# Reading a Helical Binder Against a VapC Toxin

The surface in question is a nonpolar groove with a charged rim. Several helices of the target supply its leucines and phenylalanines, and lysines and glutamates stand around the edge. The target is a type II toxin-antitoxin system VapC family toxin from Saprospirales, and the binder laid across it is a 63-residue minibinder. Every structure and outcome here is computed, not measured, so real binding could turn out differently.

Target sequence: MLIDSNIIIIASKLTNIGVLNYLKKREKALCASIVSKIEVLGYHQLKQVEKEFLNNFFNAIPILQLDAVVAEKAIELRQRKPLSLADSILAATALVNNLPLFTDNIKDYAGIKGLKLISVDDALSSS

Starting binder sequence: SSPEMDKRFKAGMEEFRQKAKNMTPEEIAEYGRAMLLVGVVTASDELFEEMQRLKKELLEEAQ

A model of the two together, with the target as the first chain:
């Protein structure tokens, strides 16, 4: 399961305990894109203690790289739909690796063929 | 998680307890949320639940 940057931010700052419990049940299946690591750890308002804990979190899960295959897929997606650079890389990473994407912004990814999405509402209903 | 990860996490929980004495309720909540996120991938199910209880306890004491 590929975790959106925004889910990590929400879990670290405005935590819904149901989201944390959902992630805990799937701890061995969690991964993130290198884009999400950059976005989360690069946030300029991050307190030092938050940065230390978030760095430990990213060090404990697989970090999927932006390689040429993912980049080509992201290019195709951006040509079809107005996607941010980060969203295109996340969607492309999920598609290339056959992973569901966990996000709180379902509609940002709507209409992308073959992309499996998990919403916060889906996660809370299944827990 | 592993026994070594659990020992480190448990030591972090004790450190949190000590640091919380000089924190605002908002700071305790933020620190606790960050620890819980790390605990998703580093703590056993038992320690993860203990961390949730510790956060709640420290918030109540700070009021």
């Amino acid at each position: 399961m590929l975790i959106d940057s925004n889910i990590i931010i929400i879990a670290s700052k405005l935590t819904n305990i149901g989201v944390l419990n959902y992630l805990k049940k799937r701890e061995k299946a969690l991964c993130a894109s290198i884009v999400s690591k950059i976005e989360v750890l690069g946030y300029h308002q991050l307190k030092q203690v938050e940065k230390e804990f978030l760095n430990n979190f990213f060090n404990a899960i697989p970090i999927l790289q932006l390689d040429a295959v993912v980049a080509e897929k992201a290019i195709e997606l951006r040509q079809r739909k107005p996607l941010s650079l980060a969203d295109s890389i996340l969607a492309a990473t999920a598609l290339v690796n056959n992973l569901p994407l966990f996000t709180d912004n379902i509609k940002d990814y709507a209409g992308i063929k073959g992309l499996k999405l998990i919403s916060v509402d889906d996660a809370l209903s299944s827990s | 998680s592993s026994p070594e990860m659990d020992k480190r996490f448990k030591a972090g929980m004790e450190e949190f307890r000590q640091k919380a004495k000089n924190m605002t309720p908002e700071e305790i909540a933020e620190y606790g949320r960050a620890m819980l996120l790390v605990g998703v991938v580093t703590a056993s199910d038992e320690l993860f639940e203990e961390m949730q209880r510790l956060k709640k306890e420290l918030l109540e004491e700070a009021q």

On the target, Leu20, Leu23, Phe53 and Phe57 form much of the greasy floor. Ser12, Lys13 and Leu14 lie along one side, and Lys24, Glu27, Lys47 and Glu50 bring charge. The binder covers this mostly with its second helix, from Glu30 to Val41, while Phe48 and Gln52 on its third helix reach Leu20, Lys24 and Ile17. The starting design is the first running best, and each trial is compared with whatever holds that place at the time.

## Trial 1: Positions 30 and 37

Give a verdict on glutamine in place of Glu30 together with isoleucine in place of Leu37: tighter, looser, or the same binding?

Result: The same, by prediction. The running best stays as it is.

On the binder's second helix, Glu30 pairs with target Lys47 but also sits near Glu50, a like charge. Gln30 still touches Lys47 without the salt bridge. Ile37 keeps Ser12 and Phe57, giving up Leu20 for Ala11 and Leu54. Perhaps losing the attraction to Lys47 is offset by losing the repulsion from Glu50.

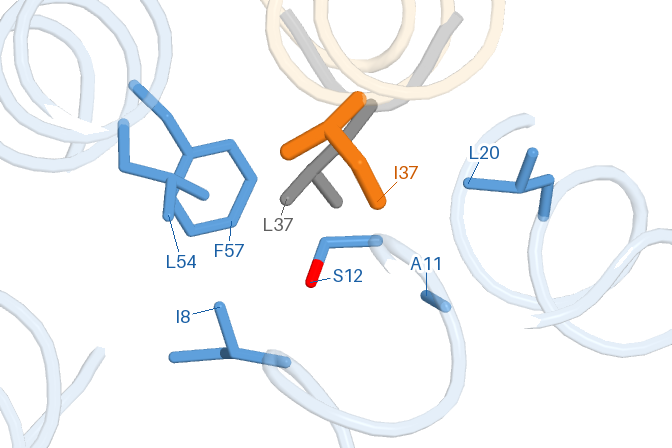
Isoleucine in place of Leu37, with target residues Ala11, Ser12, Leu20, Leu54 and Phe57 among those drawn; the old side chain is gray, the new one orange and the target blue. Throughout, dashed lines are the polar contacts of just the one model drawn; only those that persist from model to model count as bonds in the text.

## Trial 2: Positions 34 and 40

Say what glutamate in place of Ala34, with leucine in place of Val40, does to the interaction with the target.

Result: It is predicted to loosen the interaction severely. Neither mutation is kept.

Ala34 rests on target Phe53. Val40 lies against Leu23, and its backbone hydrogen-bonds to Lys24. The model finds no dependable placement for the double mutant, so there are no new contacts to read. A charged Glu34 facing the aromatic Phe53 is a plausible culprit, but Leu40 is not cleared.

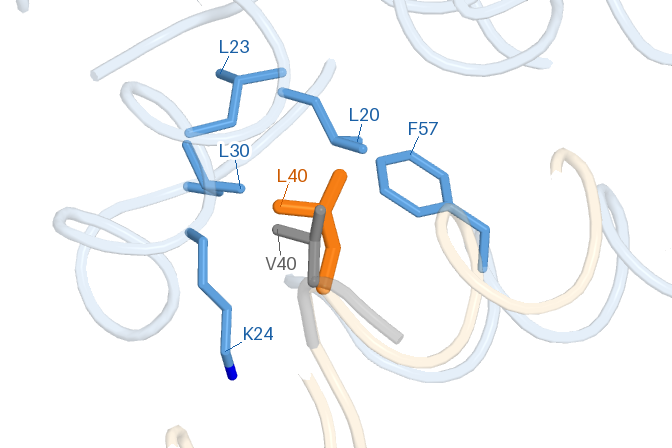
Leucine in place of Val40, drawn with target residues Leu20, Leu23, Lys24, Leu30 and Phe57.

## Trial 3: Positions 30, 34 and 41

What's the likely effect of histidine in place of Glu30, leucine in place of Ala34 and arginine in place of Val41?

Result: Likely a gain in binding, and a clear one. All three mutations carry forward into the new running best.

His30 gives up the Lys47 salt bridge but hydrogen-bonds to target Glu50 and to the backbone of Ser12. Leu34 keeps Phe53 and adds Ser12, Glu50 and Leu54. Val41 touched Phe57, Ala60 and Ile61; Arg41 leaves Phe57, keeps the other two, pairs with Glu27 and hydrogen-bonds to the backbone of Ala60. Elsewhere, binder Asp45 gains a salt bridge with Lys24. The better match of charge and greasy surface probably helps, though the three mutations cannot be credited separately.

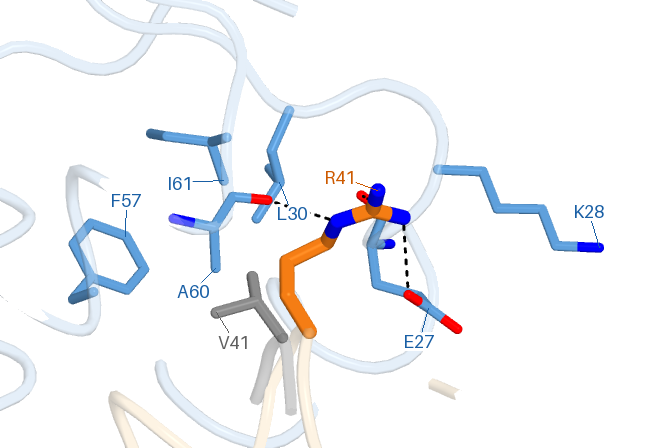
Arginine in place of Val41, with target residues Glu27, Lys28, Leu30, Phe57, Ala60 and Ile61.

## Trial 4: Positions 33 and 34

Would lysine in place of Arg33, along with alanine in place of Leu34, disrupt binding to the target?

Result: Yes, binding is predicted to be badly disrupted. The running best keeps Arg33 and Leu34.

Lys33 still hydrogen-bonds to the target backbone, at Lys13, Leu14 and Thr15, but loses contact with Ser12 and Leu20. Ala34 shrinks back to Phe53 alone. His30 also drops its hydrogen bond to the backbone of Ser12. The smaller nonpolar surface at position 34 likely contributes, with an unknown share belonging to Lys33.

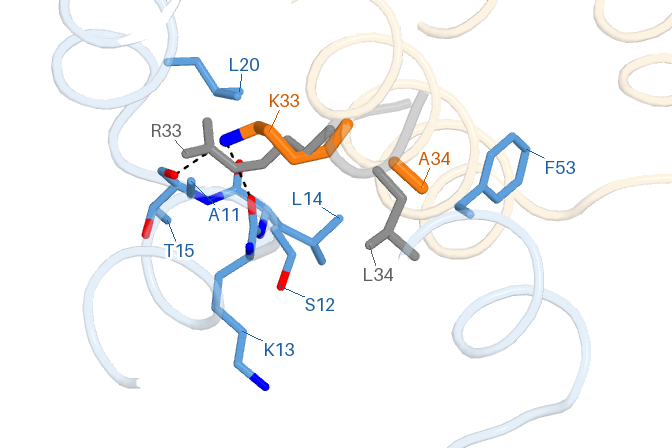
Lysine in place of Arg33 and alanine in place of Leu34, near target residues Ser12, Lys13, Leu14, Leu20 and Phe53.

## Trial 5: Positions 31, 40 and 41

Give a verdict on histidine in place of Tyr31, arginine in place of Val40 and lysine in place of Arg41: tighter, looser, or the same binding?

Result: Much looser, the model predicts. None of the three is adopted.

In the running best, Tyr31 touches target Val49, Val40 meets Leu23 and Glu27, and Arg41 holds its salt bridge with Glu27. The triple mutant has no pose that can be trusted, so its contacts stay unknown. Placing a charged Arg40 against nonpolar Leu23 looks costly, but that is only an inference.

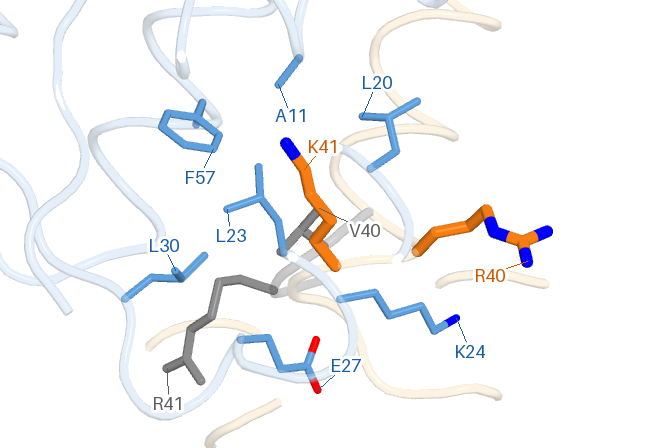
Lysine in place of Arg41 and arginine in place of Val40, with target residues Leu20, Leu23, Lys24, Glu27 and Phe57 among those drawn.

## Trial 6: Positions 33 and 41

Say what glutamate in place of Arg33, paired with glutamate in place of Arg41, does to the interaction with the target.

Result: It is predicted to loosen the interaction, plainly but not drastically. Both arginines stay.

Glu33 still touches Ser12, Lys13 and Leu14, but it loses Leu20 and the hydrogen bond to the backbone of Leu14. Glu41 also stays close to its old neighbors, Glu27, Ala60 and Ile61, without the salt bridge or the hydrogen bond. Here repulsion is the likely trouble: Glu41 now faces target Glu27 with the same charge.

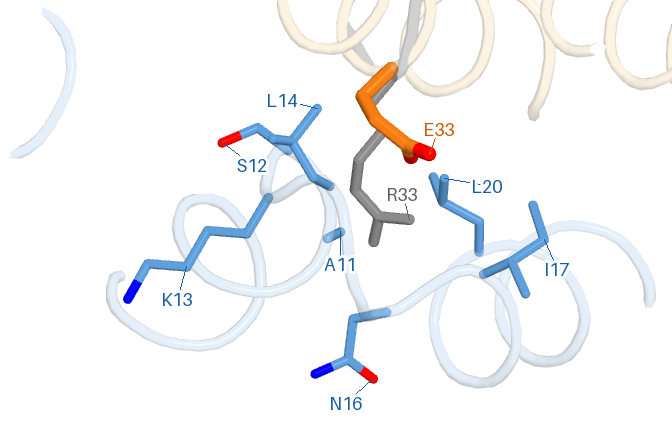
Glutamate in place of Arg33, drawn with target residues Ser12, Lys13, Leu14, Ile17 and Leu20 among others.

## Trial 7: Positions 33 and 44

What's the likely effect of phenylalanine in place of Arg33 and isoleucine in place of Ser44?

Result: Likely a large loss in binding. The running best is unchanged.

Arg33 lies along Ser12, Lys13, Leu14 and Leu20 and hydrogen-bonds to the backbone of Leu14. Ser44, in the loop after the second helix, makes only marginal contact with Lys24. The mutant's placement is too uncertain to interpret. One reasonable inference is that Phe33, with a nonpolar side chain, cannot replace that hydrogen bond.

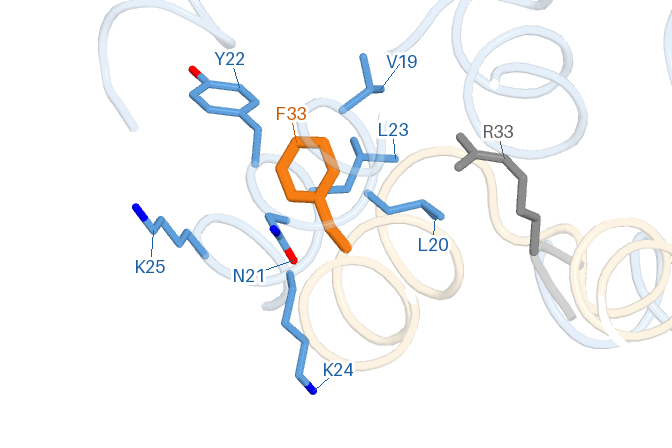
Phenylalanine in place of Arg33, laid onto the earlier design's pose, with target residues including Leu20, Asn21, Leu23 and Lys24.

## Trial 8: Positions 31 and 37

Would phenylalanine in place of Tyr31, combined with glutamate in place of Leu37, disrupt binding to the target?

Result: Yes, a severe disruption is predicted. Tyr31 and Leu37 remain.

Tyr31 touches Val49, and Leu37 sits between Leu20 and Phe57, deep in the greasy part of the site. The model cannot settle where the mutant binds. Glu37 would bring charge into nonpolar surroundings, which probably hurts, while the effect of Phe31 remains untested on its own.

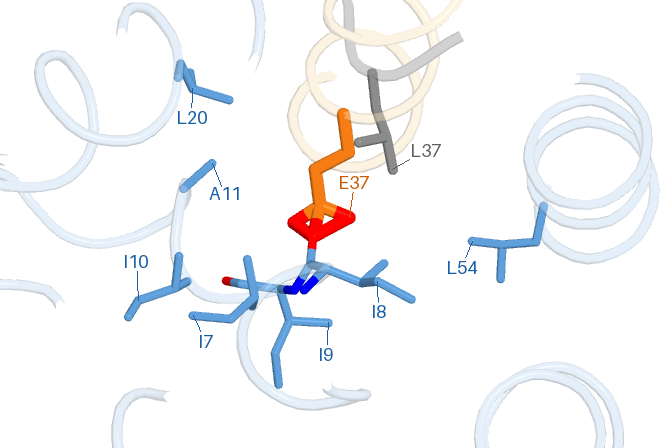
Glutamate in place of Leu37, with target residues Ile8, Ala11, Leu20 and Leu54 among those drawn.

## Trial 9: Positions 31, 35 and 52

Give a verdict on glutamate in place of Tyr31, leucine in place of Met35 and phenylalanine in place of Gln52: tighter, looser, or the same binding?

Result: The same, as far as the model can tell. With no gain predicted, none of the mutations is carried forward.

Each new side chain inherits its predecessor's contact: Glu31 on Val49, Leu35 on Phe53, and Phe52 on Ile17. Nearby, Leu34 loses its touch on Ser12. The largely preserved contacts fit the flat outcome, although small gains and losses could be canceling.

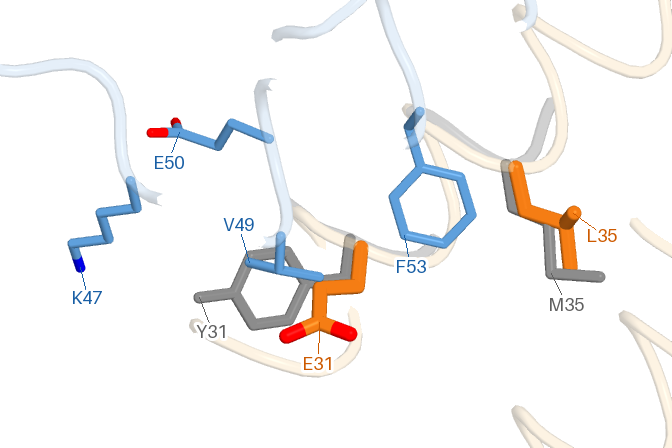
Glutamate in place of Tyr31 and leucine in place of Met35, near target residues Lys47, Val49, Glu50 and Phe53.

## Trial 10: Positions 33 and 35

Say what asparagine in place of Arg33, with leucine in place of Met35, does to the interaction with the target.

Result: It is predicted to tighten the interaction clearly. Asn33 and Leu35 both join the running best.

Asn33 hydrogen-bonds to the backbone of Ser12 and Leu14 and still touches Ser12 and Leu20. Leu35 keeps Met35's contact with Phe53, while His30 no longer lies against Glu50. Asn33 may help by staying polar while removing a positive charge from beside target Lys13. Leu35 was part of a neutral trial before, which hints at Asn33 without proving it.

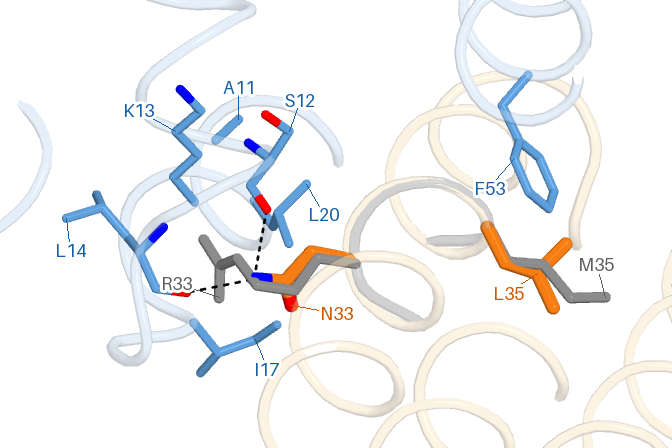
Asparagine in place of Arg33 and leucine in place of Met35, with target residues Ser12, Lys13, Leu14, Leu20 and Phe53 among those drawn.

## Trial 11: Positions 37 and 39

What's the likely effect of glycine in place of Leu37 and asparagine in place of Gly39?

Result: Likely a heavy loss in binding. The running best keeps Leu37 and Gly39.

Gly37 only grazes Leu20 and Phe57, which Leu37 covered well. Gly39 was just within reach of Lys24, and Asn39 finds no lasting partner. Tyr31 gains Phe53, and Val38 swaps Asn56 for Phe57, but neither makes up the deficit. The missing nonpolar side chain at position 37 is the likeliest reason.

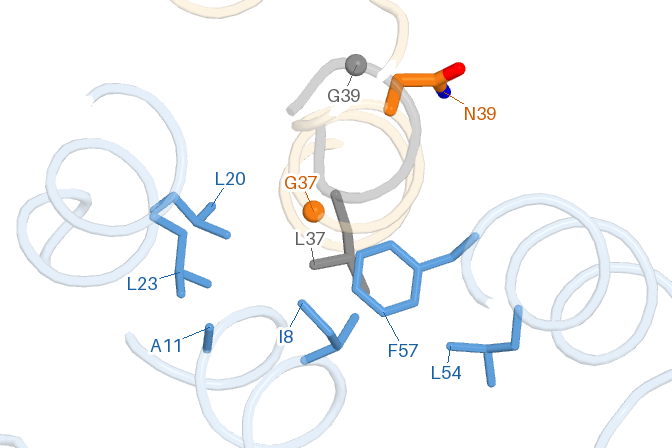
Glycine in place of Leu37 and asparagine in place of Gly39, with target residues Leu20, Leu23, Leu54 and Phe57 among those drawn.

## Trial 12: Positions 52 and 55

Would lysine in place of Gln52, together with arginine in place of Lys55, disrupt binding to the target?

Result: No, a clear improvement is predicted. Lys52 and Arg55 enter the running best.

Both residues are on the binder's third helix. Lys52 keeps Gln52's contact with Ile17 and its hydrogen bond to Asn21. Lys55 had hardly met Ile17; Arg55 lies against it and hydrogen-bonds to the backbone of Thr15. Asn33 also gains a hydrogen bond to the backbone of Ala11. The added polar contacts probably help, but the two mutations were not tested apart.

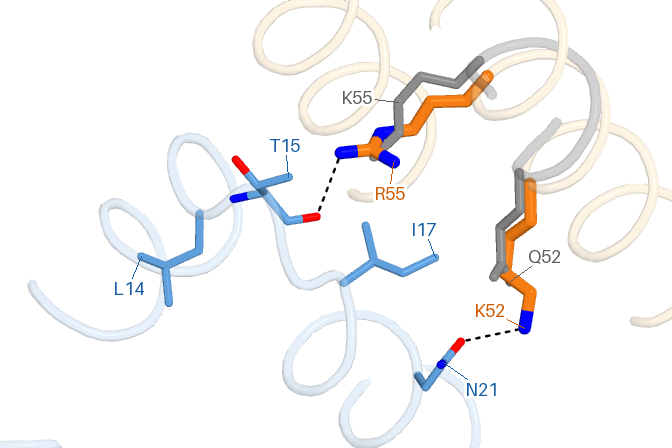
Lysine in place of Gln52 and arginine in place of Lys55, with target residues Leu14, Thr15, Ile17 and Asn21.

## Trial 13: Positions 36 and 52

Give a verdict on tyrosine in place of Leu36 and phenylalanine in place of Lys52: tighter, looser, or the same binding?

Result: Far looser, according to the prediction. Leu36 and Lys52 stay.

Tyr36 still meets Ile17 and Leu20, as Leu36 did. Phe52 keeps Ile17 but loses the hydrogen bond to Asn21, and Tyr31 picks up Phe53. These contacts do not account for so large a drop. Since Phe52 was tolerated in an earlier combination, the larger, more polar Tyr36 comes under suspicion, but no more than that.

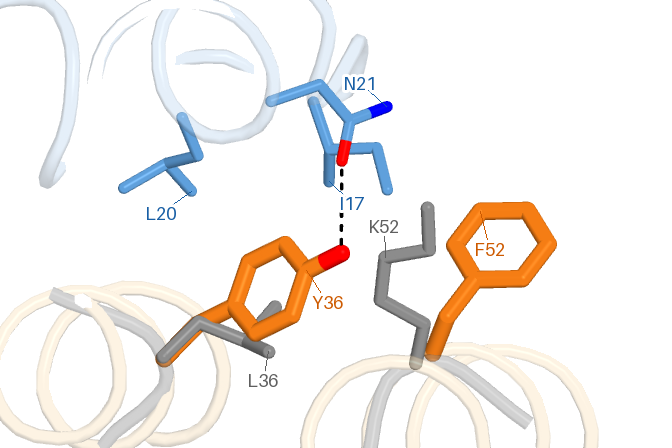
Tyrosine in place of Leu36 and phenylalanine in place of Lys52, with target residues Ile17, Leu20 and Asn21.

## Trial 14: Positions 33 and 48

Say what glutamate in place of Asn33, along with aspartate in place of Phe48, does to the interaction with the target.

Result: It is predicted to loosen the interaction greatly. The running best holds.

Asn33 hydrogen-bonds to the backbone of Ala11 and Leu14 and touches Ser12 and Leu20. Phe48, on the third helix, covers Leu20 and Lys24. No reliable arrangement emerges for the mutant. Asp48 would replace a broad aromatic surface with a small charged one, a likely loss beside Leu20 even with Lys24 close by.

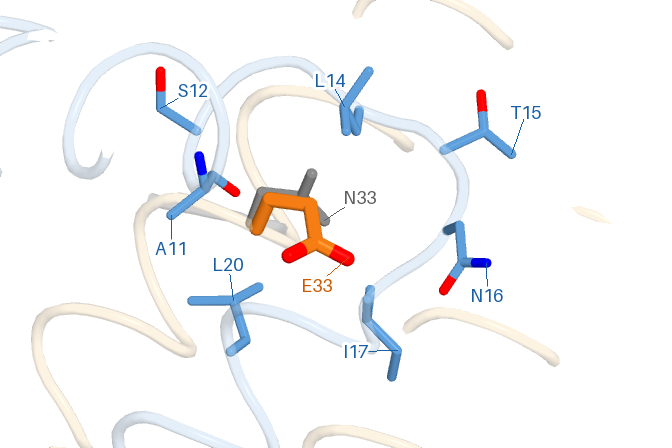
Glutamate in place of Asn33, laid onto the earlier design's pose, with target residues Ala11, Ser12, Leu14 and Leu20 among those drawn.

## Trial 15: Positions 37, 41 and 55

What's the likely effect of lysine in place of Leu37, isoleucine in place of Arg41 and isoleucine in place of Arg55?

Result: Likely a severe loss in binding. None of the three is kept.

Lys37 holds Leu20 and reaches Thr15 but leaves Phe57. Ile41 keeps Glu27, Ala60 and Ile61 and adds Leu30 and Phe57, yet loses Arg41's hydrogen bond to the backbone of Glu27. Ile55 makes no stable contact, His30 lets go of Ser12, and Asn33 loses its bond to Ala11. New touches from Met5 to Ala60 and Tyr31 to Glu50 do not compensate. The lost hydrogen bonds likely matter, though the blame cannot be divided.

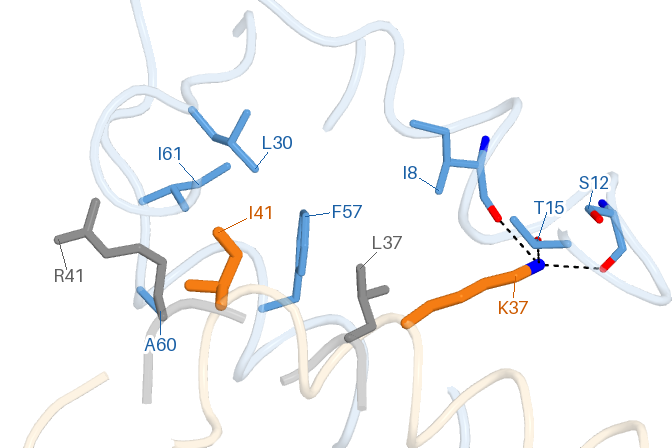
Lysine in place of Leu37 and isoleucine in place of Arg41, near target residues Thr15, Leu30, Phe57, Ala60 and Ile61.

## Trial 16: Positions 31, 40 and 55

Would tryptophan in place of Tyr31, isoleucine in place of Val40 and histidine in place of Arg55 disrupt binding to the target?

Result: Yes, a plain but not extreme disruption is predicted. The running best is left as it was.

Trp31 keeps Val49 and adds Phe53. Ile40 matches Val40, touching Leu23, Lys24 and Glu27 with the same backbone hydrogen bond to Lys24. His55, however, loses both Ile17 and the hydrogen bond to the backbone of Thr15, and Asn33 loses Leu20 and its bond to Ala11. Those losses are the probable reason, since the other two positions keep their contacts.

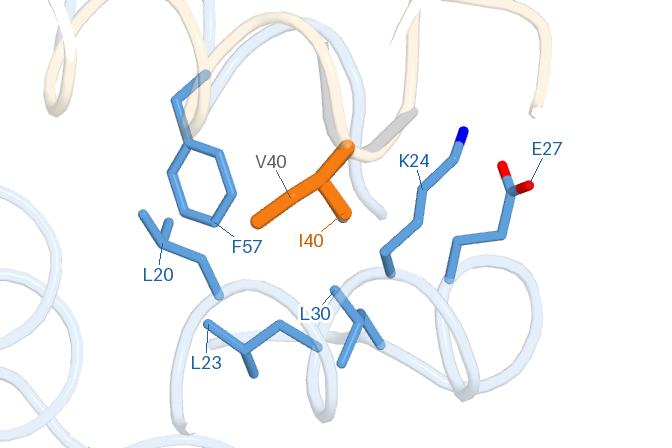
Isoleucine in place of Val40, with target residues Leu20, Leu23, Lys24, Glu27, Leu30 and Phe57.

## The Overall Best

The best design is the running best from Trial 12, predicted to be far better than the start. It carries His30, Asn33, Leu34, Leu35, Arg41, Lys52 and Arg55.

Final binder sequence: SSPEMDKRFKAGMEEFRQKAKNMTPEEIAHYGNLLLLVGVRTASDELFEEMKRLRKELLEEAQ

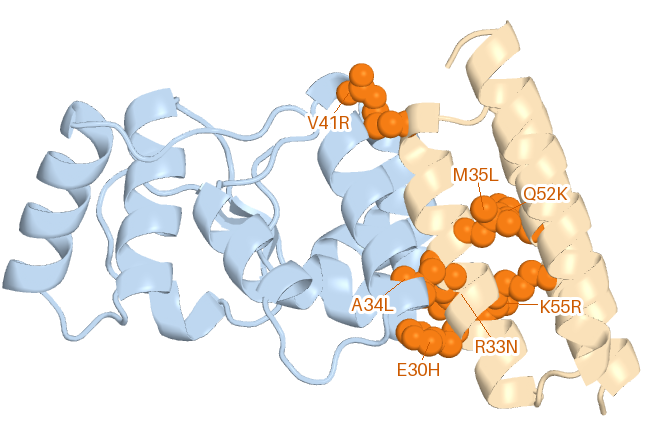
The whole final complex, with the target pale blue, the binder pale orange and the side chains that differ from the start shown as orange spheres.

## What This Target Wants From a Binder

The predictions favor a greasy stripe along the binder's second helix. Leucine suits position 37, between Leu20 and Phe57: glutamate, glycine and lysine there all came with large predicted losses, while isoleucine was tolerated. Leucine at 34 and 35 serves Phe53, and Leu36 covers Ile17 and Leu20. Val40 fits beside Leu23, and Phe48 covers Leu20 and Lys24.

Around that stripe, they favor polar groups matched to their neighbors. Asparagine looks best at 33, near the exposed backbone of Ala11 and Leu14; arginine gave way to it, and lysine, glutamate and phenylalanine all appeared in losing combinations. Arginine at 41 suits Glu27, where glutamate would repel. Arginine at 55 reaches the backbone of Thr15, which isoleucine and histidine do not. His30 works alongside Ser12 and Glu50, and Lys52 alongside Asn21. Position 31 is less clear, as tyrosine and glutamate fared alike in one combination.

The main things to avoid, on these predictions, are charge in the greasy center, negative charge facing Glu27, and a side chain at 37 too small to fill its place. Because the mutations were always tested in groups, these are preferences to test one at a time, not settled rules.